# Designing an antibody Fv against a lipocalin-like domain

The target is a lipocalin-like domain-containing protein from Planctomycetia.

Target sequence: MPAEFSNDASLVGCWRVEATDMIEGRTVSLIGGLPGEYVEFTDDGRYRVDLLDRRPSEGPFERVRSDFGPGLNFWIEGLESLITRCLYEIDGDSLTICIAGDYGPRPVAVRRDDDKLWCVKTFRRCERPRRRRK

Starting Fv, with heavy (HC) and light (LC) chains each numbered sequentially: VH: EVKLVESGGGLVKPGGSLKLSCAASGFTFSKYAMSWVRQTPEKRLEWVATIIPDGSLVYSLDSVKGRFTFFRDNARNTLYLQMSSLRSEDTAMYFCSRKKKFQGLDYWGQGTLVTVSS VL: DVLMTQTPLSLPVGLGDQASISCRSSQSLQDEDGTNWLEWYLQKPGQSPKLLIYKASNRASGVPDRFSGSGSGTDFTLKISRVEAEDLGVYYCFQTRHLPFTFGGGTKLEIK

Predicted starting complex, target first:
Amino acid sequence: MPAEFSNDASLVGCWRVEATDMIEGRTVSLIGGLPGEYVEFTDDGRYRVDLLDRRPSEGPFERVRSDFGPGLNFWIEGLESLITRCLYEIDGDSLTICIAGDYGPRPVAVRRDDDKLWCVKTFRRCERPRRRRK
Amino acid sequence: EVKLVESGGGLVKPGGSLKLSCAASGFTFSKYAMSWVRQTPEKRLEWVATIIPDGSLVYSLDSVKGRFTFFRDNARNTLYLQMSSLRSEDTAMYFCSRKKKFQGLDYWGQGTLVTVSS
Amino acid sequence: DVLMTQTPLSLPVGLGDQASISCRSSQSLQDEDGTNWLEWYLQKPGQSPKLLIYKASNRASGVPDRFSGSGSGTDFTLKISRVEAEDLGVYYCFQTRHLPFTFGGGTKLEIK
């Protein structure tokens, strides 16, 4: 069943990466990067990534509903057909995102699965990091 | 009126270099992804690259990586393609085009001809 | 790379006839939301390509309603209900579902 658009406000805000699965040999989206790095989701559909050792970047996202829980889509502007599909869970200040690799189908559970190229990242809600000045 | 004008094409020997430009007007250039598409003498069309609106990411054919550098100057409304290590198979008419969000390449320039020949 | 195969390579038509052009892809162009990432372009003689159809079936702005696109997955069709002289040229399909993005080889629409 296709995912429907949603406005889950609980995703909005800043999140610090606590742990991340990486699937060796596969392209994995850099939502927030490595432990200690950050992502911000805005209510108007922009994510911002502040990577400690690289320049910050941003791009579009959308929140969706699915039969298996709340989902997240993101893509790179100009390449709107190449959608990274995610399923996520929020429990208080804890966020867990399951990311489908290789532009694959949305995960049906928030868990690692190497055969389906599902990668799990965990986050803790945080205050917005102070942006580095030019 | 949206307008795209390519320039910088010419005749060059294998291994040579050229810099192509695409001057944009009639729209807010910095809000659009831009693409390079080339057309071979056999009239085949080949997507070469797409550069995102702020210029920070480029997606391109593997065959041109390391030889072609794609960039844009949003202050000057100009898209650039720096070519080096040119090969005979790079001979083509090079078009710049504007990518309309969730659609396609809705405006194209007239093209600039690159000929790579001994 | 996704191979895009157009048939026929050349399509002679009389003015006012219906024309039908096929595009087949070596991989599905349909995403998980049911969207088919297939575009059609017309290149008139001496001109640059012009977007006609996006997402398989949507006409771009200013494209007459005699143009229609259909199909799903790997099999797509462009139809012109009544060919006019201004419709002559080469038609290309283009997929943006898989990198690298690839064009079909073209179908030349020409007078009988």
């Amino acid at each position: 069943m296709p995912a429907e658009f949603s406005n889950d406000a609980s995703l909005v805000g800043c999140w610090r990466v606590e742990a991340t699965d990486m699937i060796e040999g596969r392209t994995v989206s850099l939502i927030g990067g490595l432990p200690g790095e950050y992502v911000e989701f805005t209510d108007d559909g922009r994510y911002r990534v502040d990577l400690l050792d690289r320049r910050p970047s941003e791009g579009p996202f959308e929140r969706v509903r699915s039969d298996f829980g709340p989902g997240l889509n993101f893509w790179i502007e100009g390449l709107e057909s190449l959608i990274t599909r995610c399923l996520y869970e929020i429990d208080g200040d804890s966020l867990t995102i399951c990311i489908a690799g290789d532009y694959g189908p949305r995960p049906v559970a928030v868990r690692r699965d190497d055969d389906k190229l599902w990668c799990v990242k965990t986050f803790r809600r945080c205050e917005r990091p102070r942006r580095r000045r030019k | 009126e949206v307008k795209l004008v390519e320039s910088g094409g010419g005749l060059v020997k294998p291994g040579g270099s050229l810099k192509l430009s695409c001057a944009a007007s009639g729209f807010t250039f910095s809000k659009y992804a831009m693409s390079w598409v080339r057309q071979t003498p056999e009239k085949r069309l080949e997507w070469v690259a797409t550069i995102i609106p702020d210029g920070s990411l480029v997606y391109s054919l593997d065959s041109v990586k390391g030889r072609f550098t794609f960039f844009r100057d949003n202050a000057r409304n100009t898209l650039y393609l720096q070519m080096s290590s040119l090969r005979s198979e790079d001979t083509a008419m090079y078009f710049c085009s504007r990518k309309k969000k969730f659609q396609g390449l809705d405006y194209w320039g007239q093209g600039t001809l690159v000929t790579v020949s001994s | 790379d996704v191979l895009m195969t157009q048939t026929p390579l050349s399509l002679p038509v009389g003015l006012g006839d219906q024309a039908s052009i096929s595009c087949r892809s070596s991989q599905s162009l349909q995403d998980e939301d049911g969207t088919n990432w297939l575009e059609w372009y017309l290149q008139k003689p001496g001109q640059s390509p012009k977007l006609l159809i996006y997402k398989a079936s949507n006409r771009a702005s200013g494209v007459p309603d005699r143009f229609s696109g259909s199909g799903s997955g790997t099999d797509f069709t462009l139809k012109i209900s009544r060919v006019e002289a201004e419709d002559l040229g080469v038609y290309y399909c283009f997929q943006t579902r898989h990198l690298p993005f690839t064009f079909g080889g073209g179908t030349k629409l020409e007078i009988k």

All structures and binding effects here are model predictions, not experimental findings.

## Contacts from both chains

Step 1, HC Y59→Q / LC T96→A, outperforms the starting design in silico and becomes the parent. In CDR-H2, Q59 keeps the tyrosine's contact with target L79 but loses I76. In CDR-L3, A96 retains a hydrogen bond to target S81, which uses the binder's backbone and needs no threonine. LC E32 gains a salt bridge and a hydrogen bond with target R106. These may help, but neither change can be credited alone.

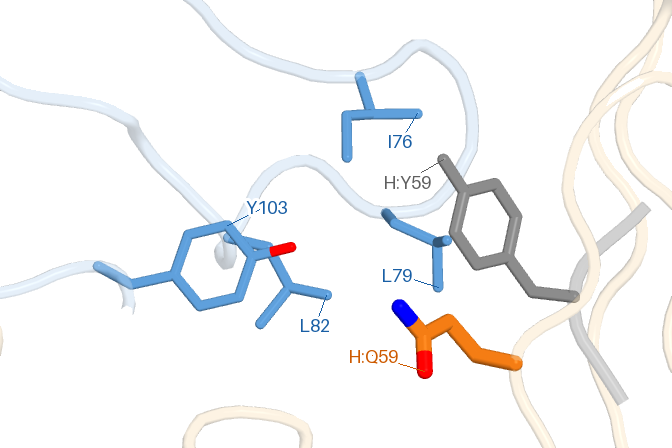
HC Y59→Q near target I76, L79, L82 and Y103, with the old side chain gray, the new one orange and the target blue. In every panel, a dashed line is a polar contact in that particular model; only those that persist from model to model count as bonds in the text.

In step 2, HC A33→Y / LC W37→L, predicted binding is far weaker. HC A33 only grazes target E77 and G78, while LC W37 rests against E80 and S81. The variant cannot be placed reliably, so crowding by tyrosine and loss of the broad indole remain guesses. The parent stays.

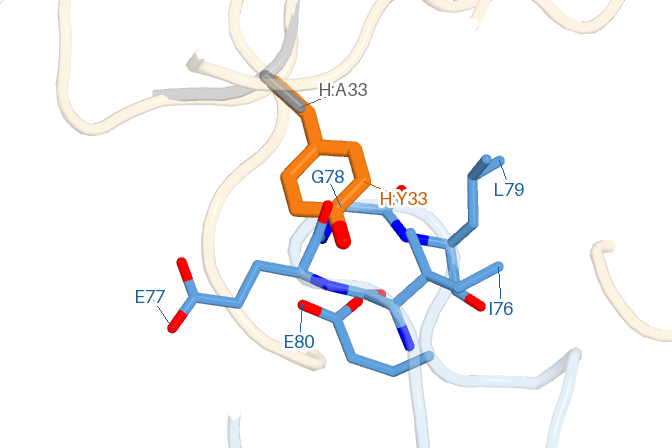
HC A33→Y, laid onto the parent's pose beside target residues I76 through E80.

Step 3, LC D33→A / LC L99→F, underperforms and is dropped. Alanine removes the salt bridge from D33 to target R85. F99 keeps target L82 and reaches Y103, but the pose shifts: LC D31 also loses R85, and HC F102 loses W75 and its hydrogen bond to E80. The added packing apparently fails to repay these losses.

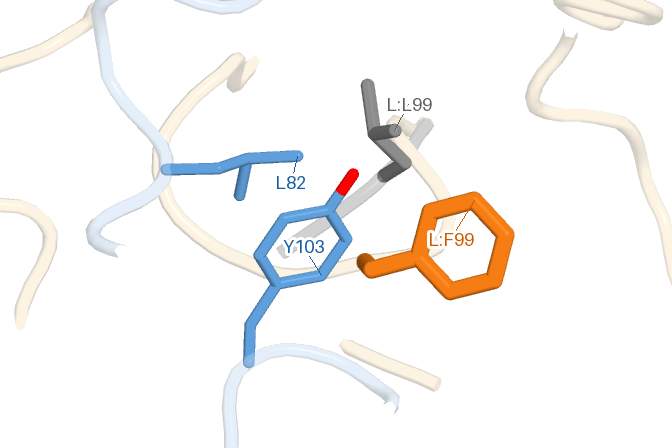
LC L99→F beside target L82 and Y103.

## Around target R85 and S81

Computed binding goes down in step 4, LC D31→E / LC L99→I, and the parent is kept. E31 still pairs with target R85 and adds I83, while I99 still meets L82. However, LC D33 loses its R85 salt bridge, and LC E32 loses its R85 packing and R106 hydrogen bond. The longer acid may unsettle its neighbours in CDR-L1, though isoleucine could also contribute.

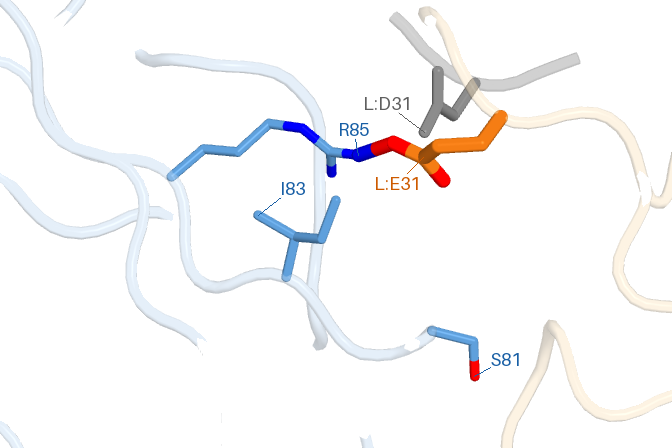
LC D31→E beside target S81, I83 and R85.

With step 5, HC L57→Q / LC D33→T, predicted binding is weaker, so neither change is retained. Polar Q57 only skims target I76, which leucine covered, and neutral T33 cannot form a salt bridge with R85. LC E32 takes up that pairing but releases R106, and LC D31 loses R85. Both replacements of D33 fit a need for its charge, although neither is isolated.

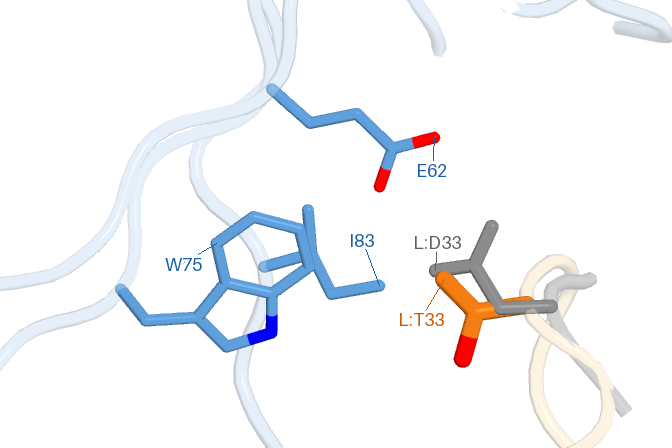
LC D33→T near target E62, W75 and I83, with the parent laid onto the new pose.

Step 6, HC T50→N / HC F102→W, leaves computed binding about level, and the parent stands. N50 trades packing on target L79 for G78 and a hydrogen bond to the E77 backbone. W102 keeps W75 and E80 and reaches I83, but lacks the backbone hydrogen bond to E80. The pose moves, separating LC D31 from R85 and LC E32 from R106. Gains and losses may cancel.

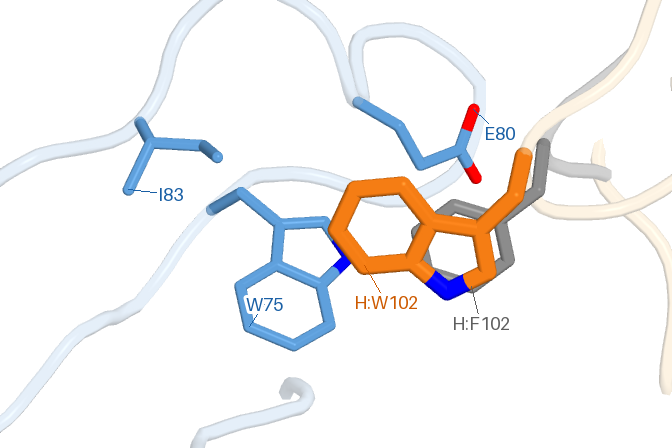
HC F102→W beside target W75, E80 and I83.

Step 7, LC D31→N, underperforms in silico and is discarded. The similarly sized amide has no charge and merely brushes target R85. LC E32 pairs with R85 instead, but loses its R106 hydrogen bond, and LC D33 loses its salt bridge. Together with step 4, this suggests that both the charge and the length of D31 help organize the loop.

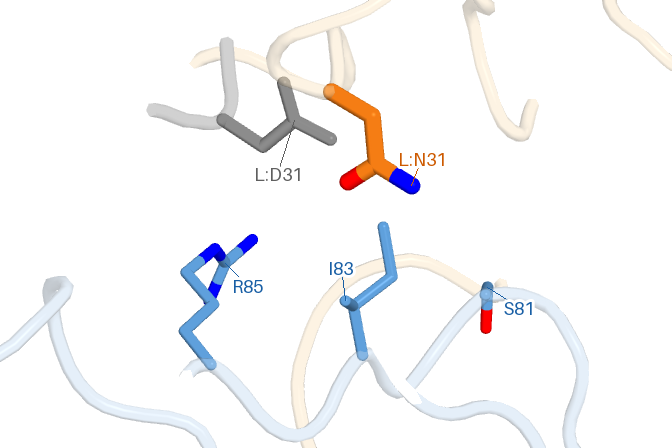
LC D31→N near target S81, I83 and R85.

For step 8, LC W37→Y, computed binding goes down and tryptophan stays. The smaller ring keeps target S81 but loses E80. In CDR-H3, HC K99 loses G78 and HC F102 loses W75, while LC E32 replaces D33 in pairing with R85. The indole probably helps seat both chains, which would also fit step 2.

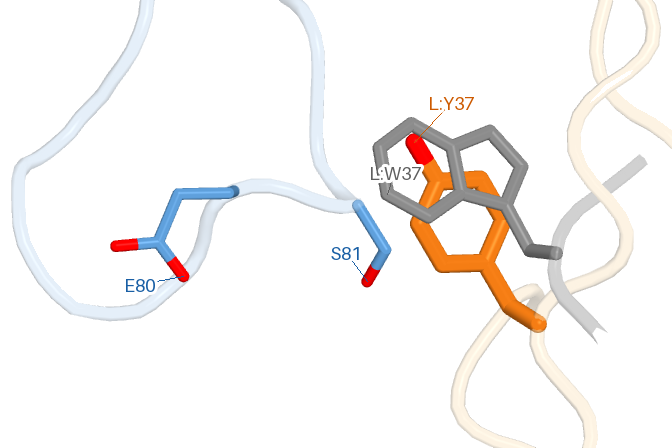
LC W37→Y beside target E80 and S81.

## Along the target loop from I76 to E80

Step 9, HC I52→T, makes little predicted difference and is not adopted. Isoleucine lies only loosely against target I76, E77 and L79, and threonine still skims the first two. HC T50 gains G78, while the hydrogen bonds from HC F102 to E80 and LC E32 to R106 disappear, as does the LC D31 salt bridge.

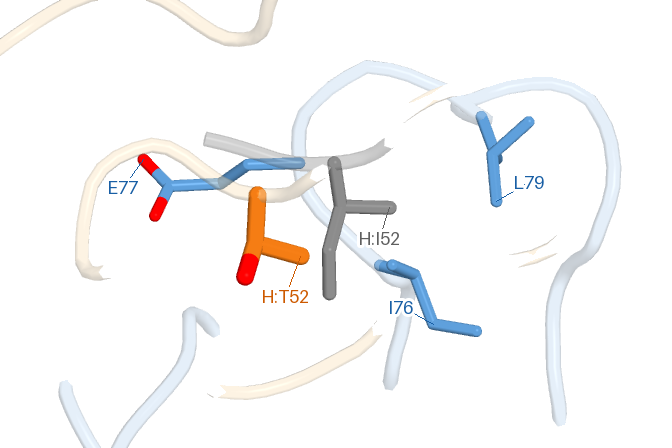
HC I52→T near target I76, E77 and L79.

Predicted binding is stronger in step 10, HC D54→N / HC K101→M, which supplies the new parent. D54 has no stable contact, whereas N54 hydrogen-bonds through its backbone to target R55 and also bonds to the P56 backbone. An amide can donate a hydrogen to a carbonyl, which a charged aspartate cannot. M101 gives up lysine's salt bridge with target E77 and packs against E77 and E80, whose side chains offer nonpolar stems. HC F102 gains P60, and LC R97 no longer sits close to the like-charged R85. Either change could account for the gain.

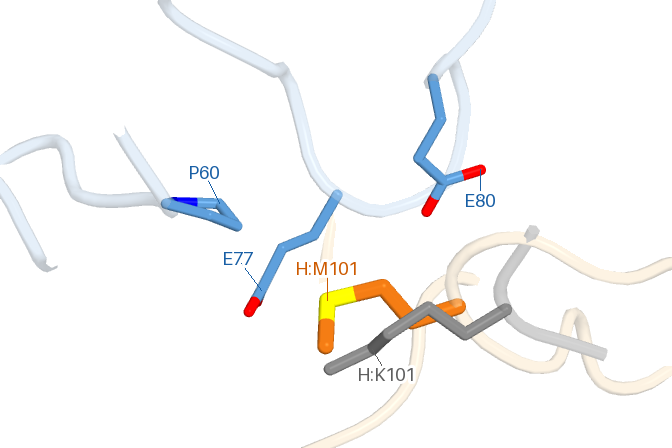
HC K101→M beside target P60, E77 and E80.

Step 11, LC F101→W, underperforms and is set aside. Both rings contact target L79. HC I52 gains I76, and HC F102 loses its hydrogen bond to E80. The indole may be too bulky, but the contacts do not settle the cause.

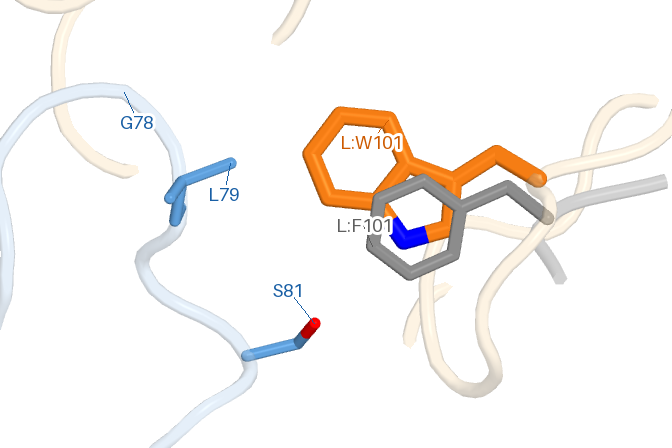
LC F101→W near target G78, L79 and S81.

Step 12 repeats HC I52→T, which now outperforms the parent in silico and is carried forward. Threonine again lightly touches target I76 and E77, and HC F102 again loses its E80 hydrogen bond, so the contacts offer no explanation. The parent differs from that of step 9 by HC N54 and M101, suggesting that this change depends on its surroundings.

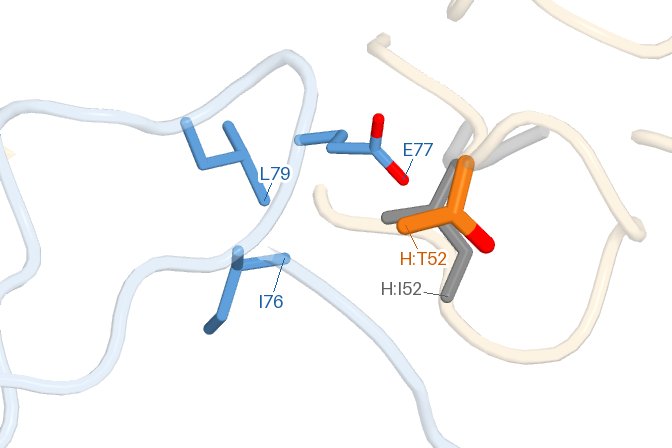
HC I52→T near target I76, E77 and L79, in the design carrying HC N54 and M101.

In step 13, HC P53→Y / HC S56→P, computed binding goes down sharply, and the parent remains. Y53 keeps proline's contact with target E77 and adds packing and a hydrogen bond at E58. P56 retains little of serine's contact with target R55. Proline restricts the backbone, so removing one and adding another may distort CDR-H2 despite the new bond.

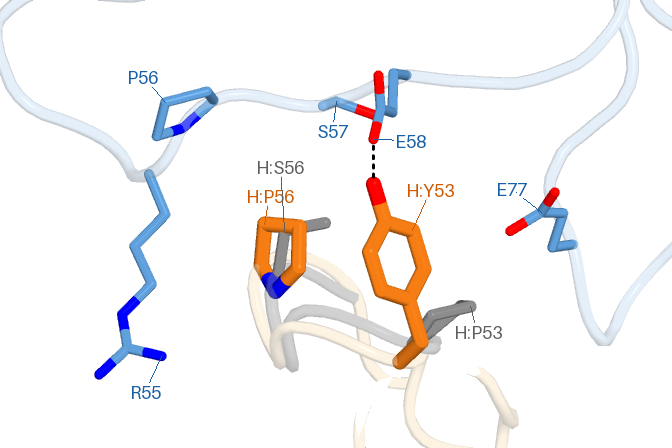
HC P53→Y / HC S56→P near target R55, P56, S57, E58 and E77.

## Target L79 and the periphery

Step 14, LC R97→K / LC F101→Y, performs much like the parent in silico and is not kept. Lysine preserves arginine's charge and its glancing contact with target S81 and L82. Tyrosine meets L79 as phenylalanine does, so its hydroxyl appears tolerated.

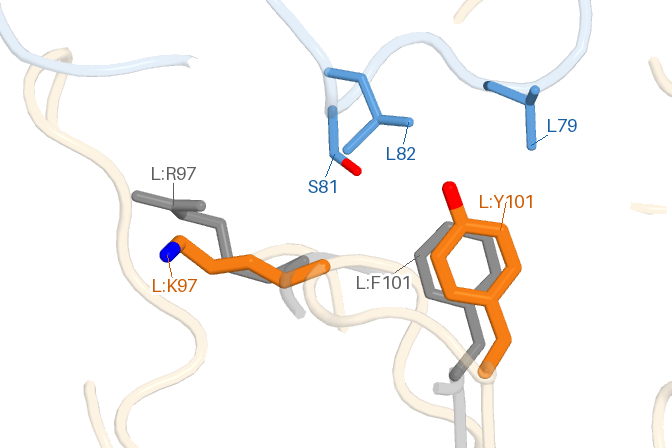
LC R97→K / LC F101→Y near target L79, S81 and L82.

Predicted binding is also essentially unchanged in step 15, HC L105→I / LC F101→Y, and the parent holds. Neither residue at HC 105 steadily contacts the target, and Y101 again meets L79. HC F102 regains its E80 hydrogen bond while LC L99 loses L82, possibly an even exchange.

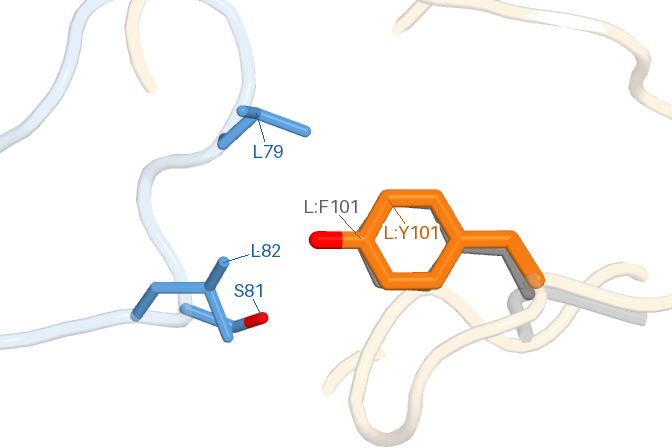
LC F101→Y near target L79, S81 and L82.

Step 16, HC K31→S, leaves computed binding about the same and is not adopted. Neither side chain at this CDR-H1 position makes a lasting target contact, which probably explains why the charge is dispensable.

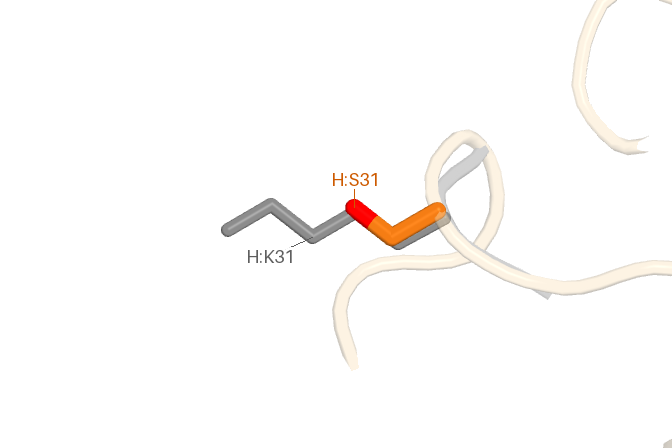
HC K31→S, with no target residue close enough to draw.

With step 17, HC T50→F, predicted binding is weaker and threonine is retained. Phenylalanine meets the same target residues, G78 and L79, while HC Q59 loses L79. The ring may crowd its neighbour, an inference consistent with the tolerance of smaller asparagine in step 6.

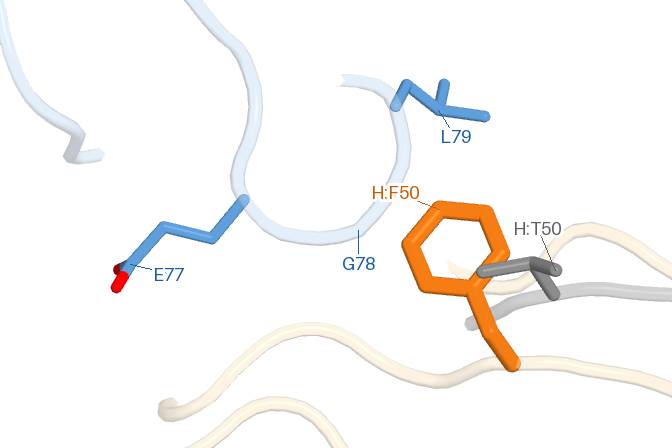
HC T50→F near target E77, G78 and L79.

## What the target wants from a binder

The best design comes from step 12 and carries HC I52→T / HC D54→N / HC Y59→Q / HC K101→M / LC T96→A. It far outperforms the start in silico, with a confidently modelled interface.

Its sequences: VH: EVKLVESGGGLVKPGGSLKLSCAASGFTFSKYAMSWVRQTPEKRLEWVATITPNGSLVQSLDSVKGRFTFFRDNARNTLYLQMSSLRSEDTAMYFCSRKKMFQGLDYWGQGTLVTVSS VL: DVLMTQTPLSLPVGLGDQASISCRSSQSLQDEDGTNWLEWYLQKPGQSPKLLIYKASNRASGVPDRFSGSGSGTDFTLKISRVEAEDLGVYYCFQARHLPFTFGGGTKLEIK

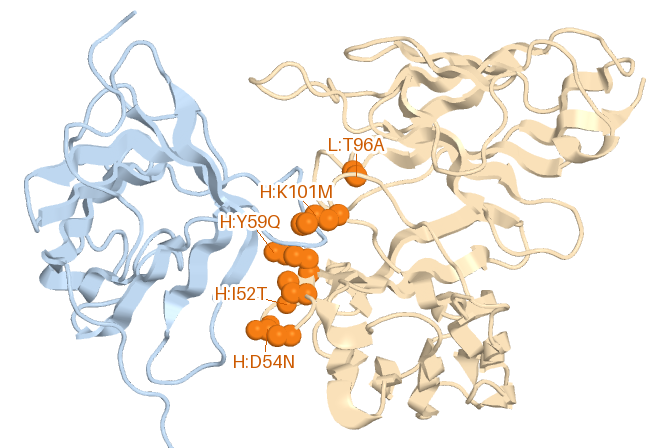
The final complex, with the target pale blue, the binder pale orange and side chains that differ from the start as orange spheres.

The predictions favor a close fit around the target loop from E77 to L82. Target G78 and L79 suit a compact residue at HC 50, supported by HC Q59 and a phenylalanine or tyrosine at LC 101. Target E80 pairs with HC K99 and is flanked by HC M101, an aromatic at HC 102 that also covers W75, and tryptophan at LC 37. Target S81 bonds to the backbone of LC 96, and L82 meets LC L99.

At the edges, the predictions favor acidic CDR-L1 residues facing target R85. LC E32 and D33 form the final salt bridges, although D31 also appears worth keeping. Target R55 and P56 are met by HC N54 and S56, in a loop that retains P53 and here prefers T52.

The changes to avoid are larger rings at HC 50 or LC 101, a smaller side chain at LC 37, neutralizing the CDR-L1 aspartates, and relocating the CDR-H2 proline, with the last two judged partly or wholly from paired changes.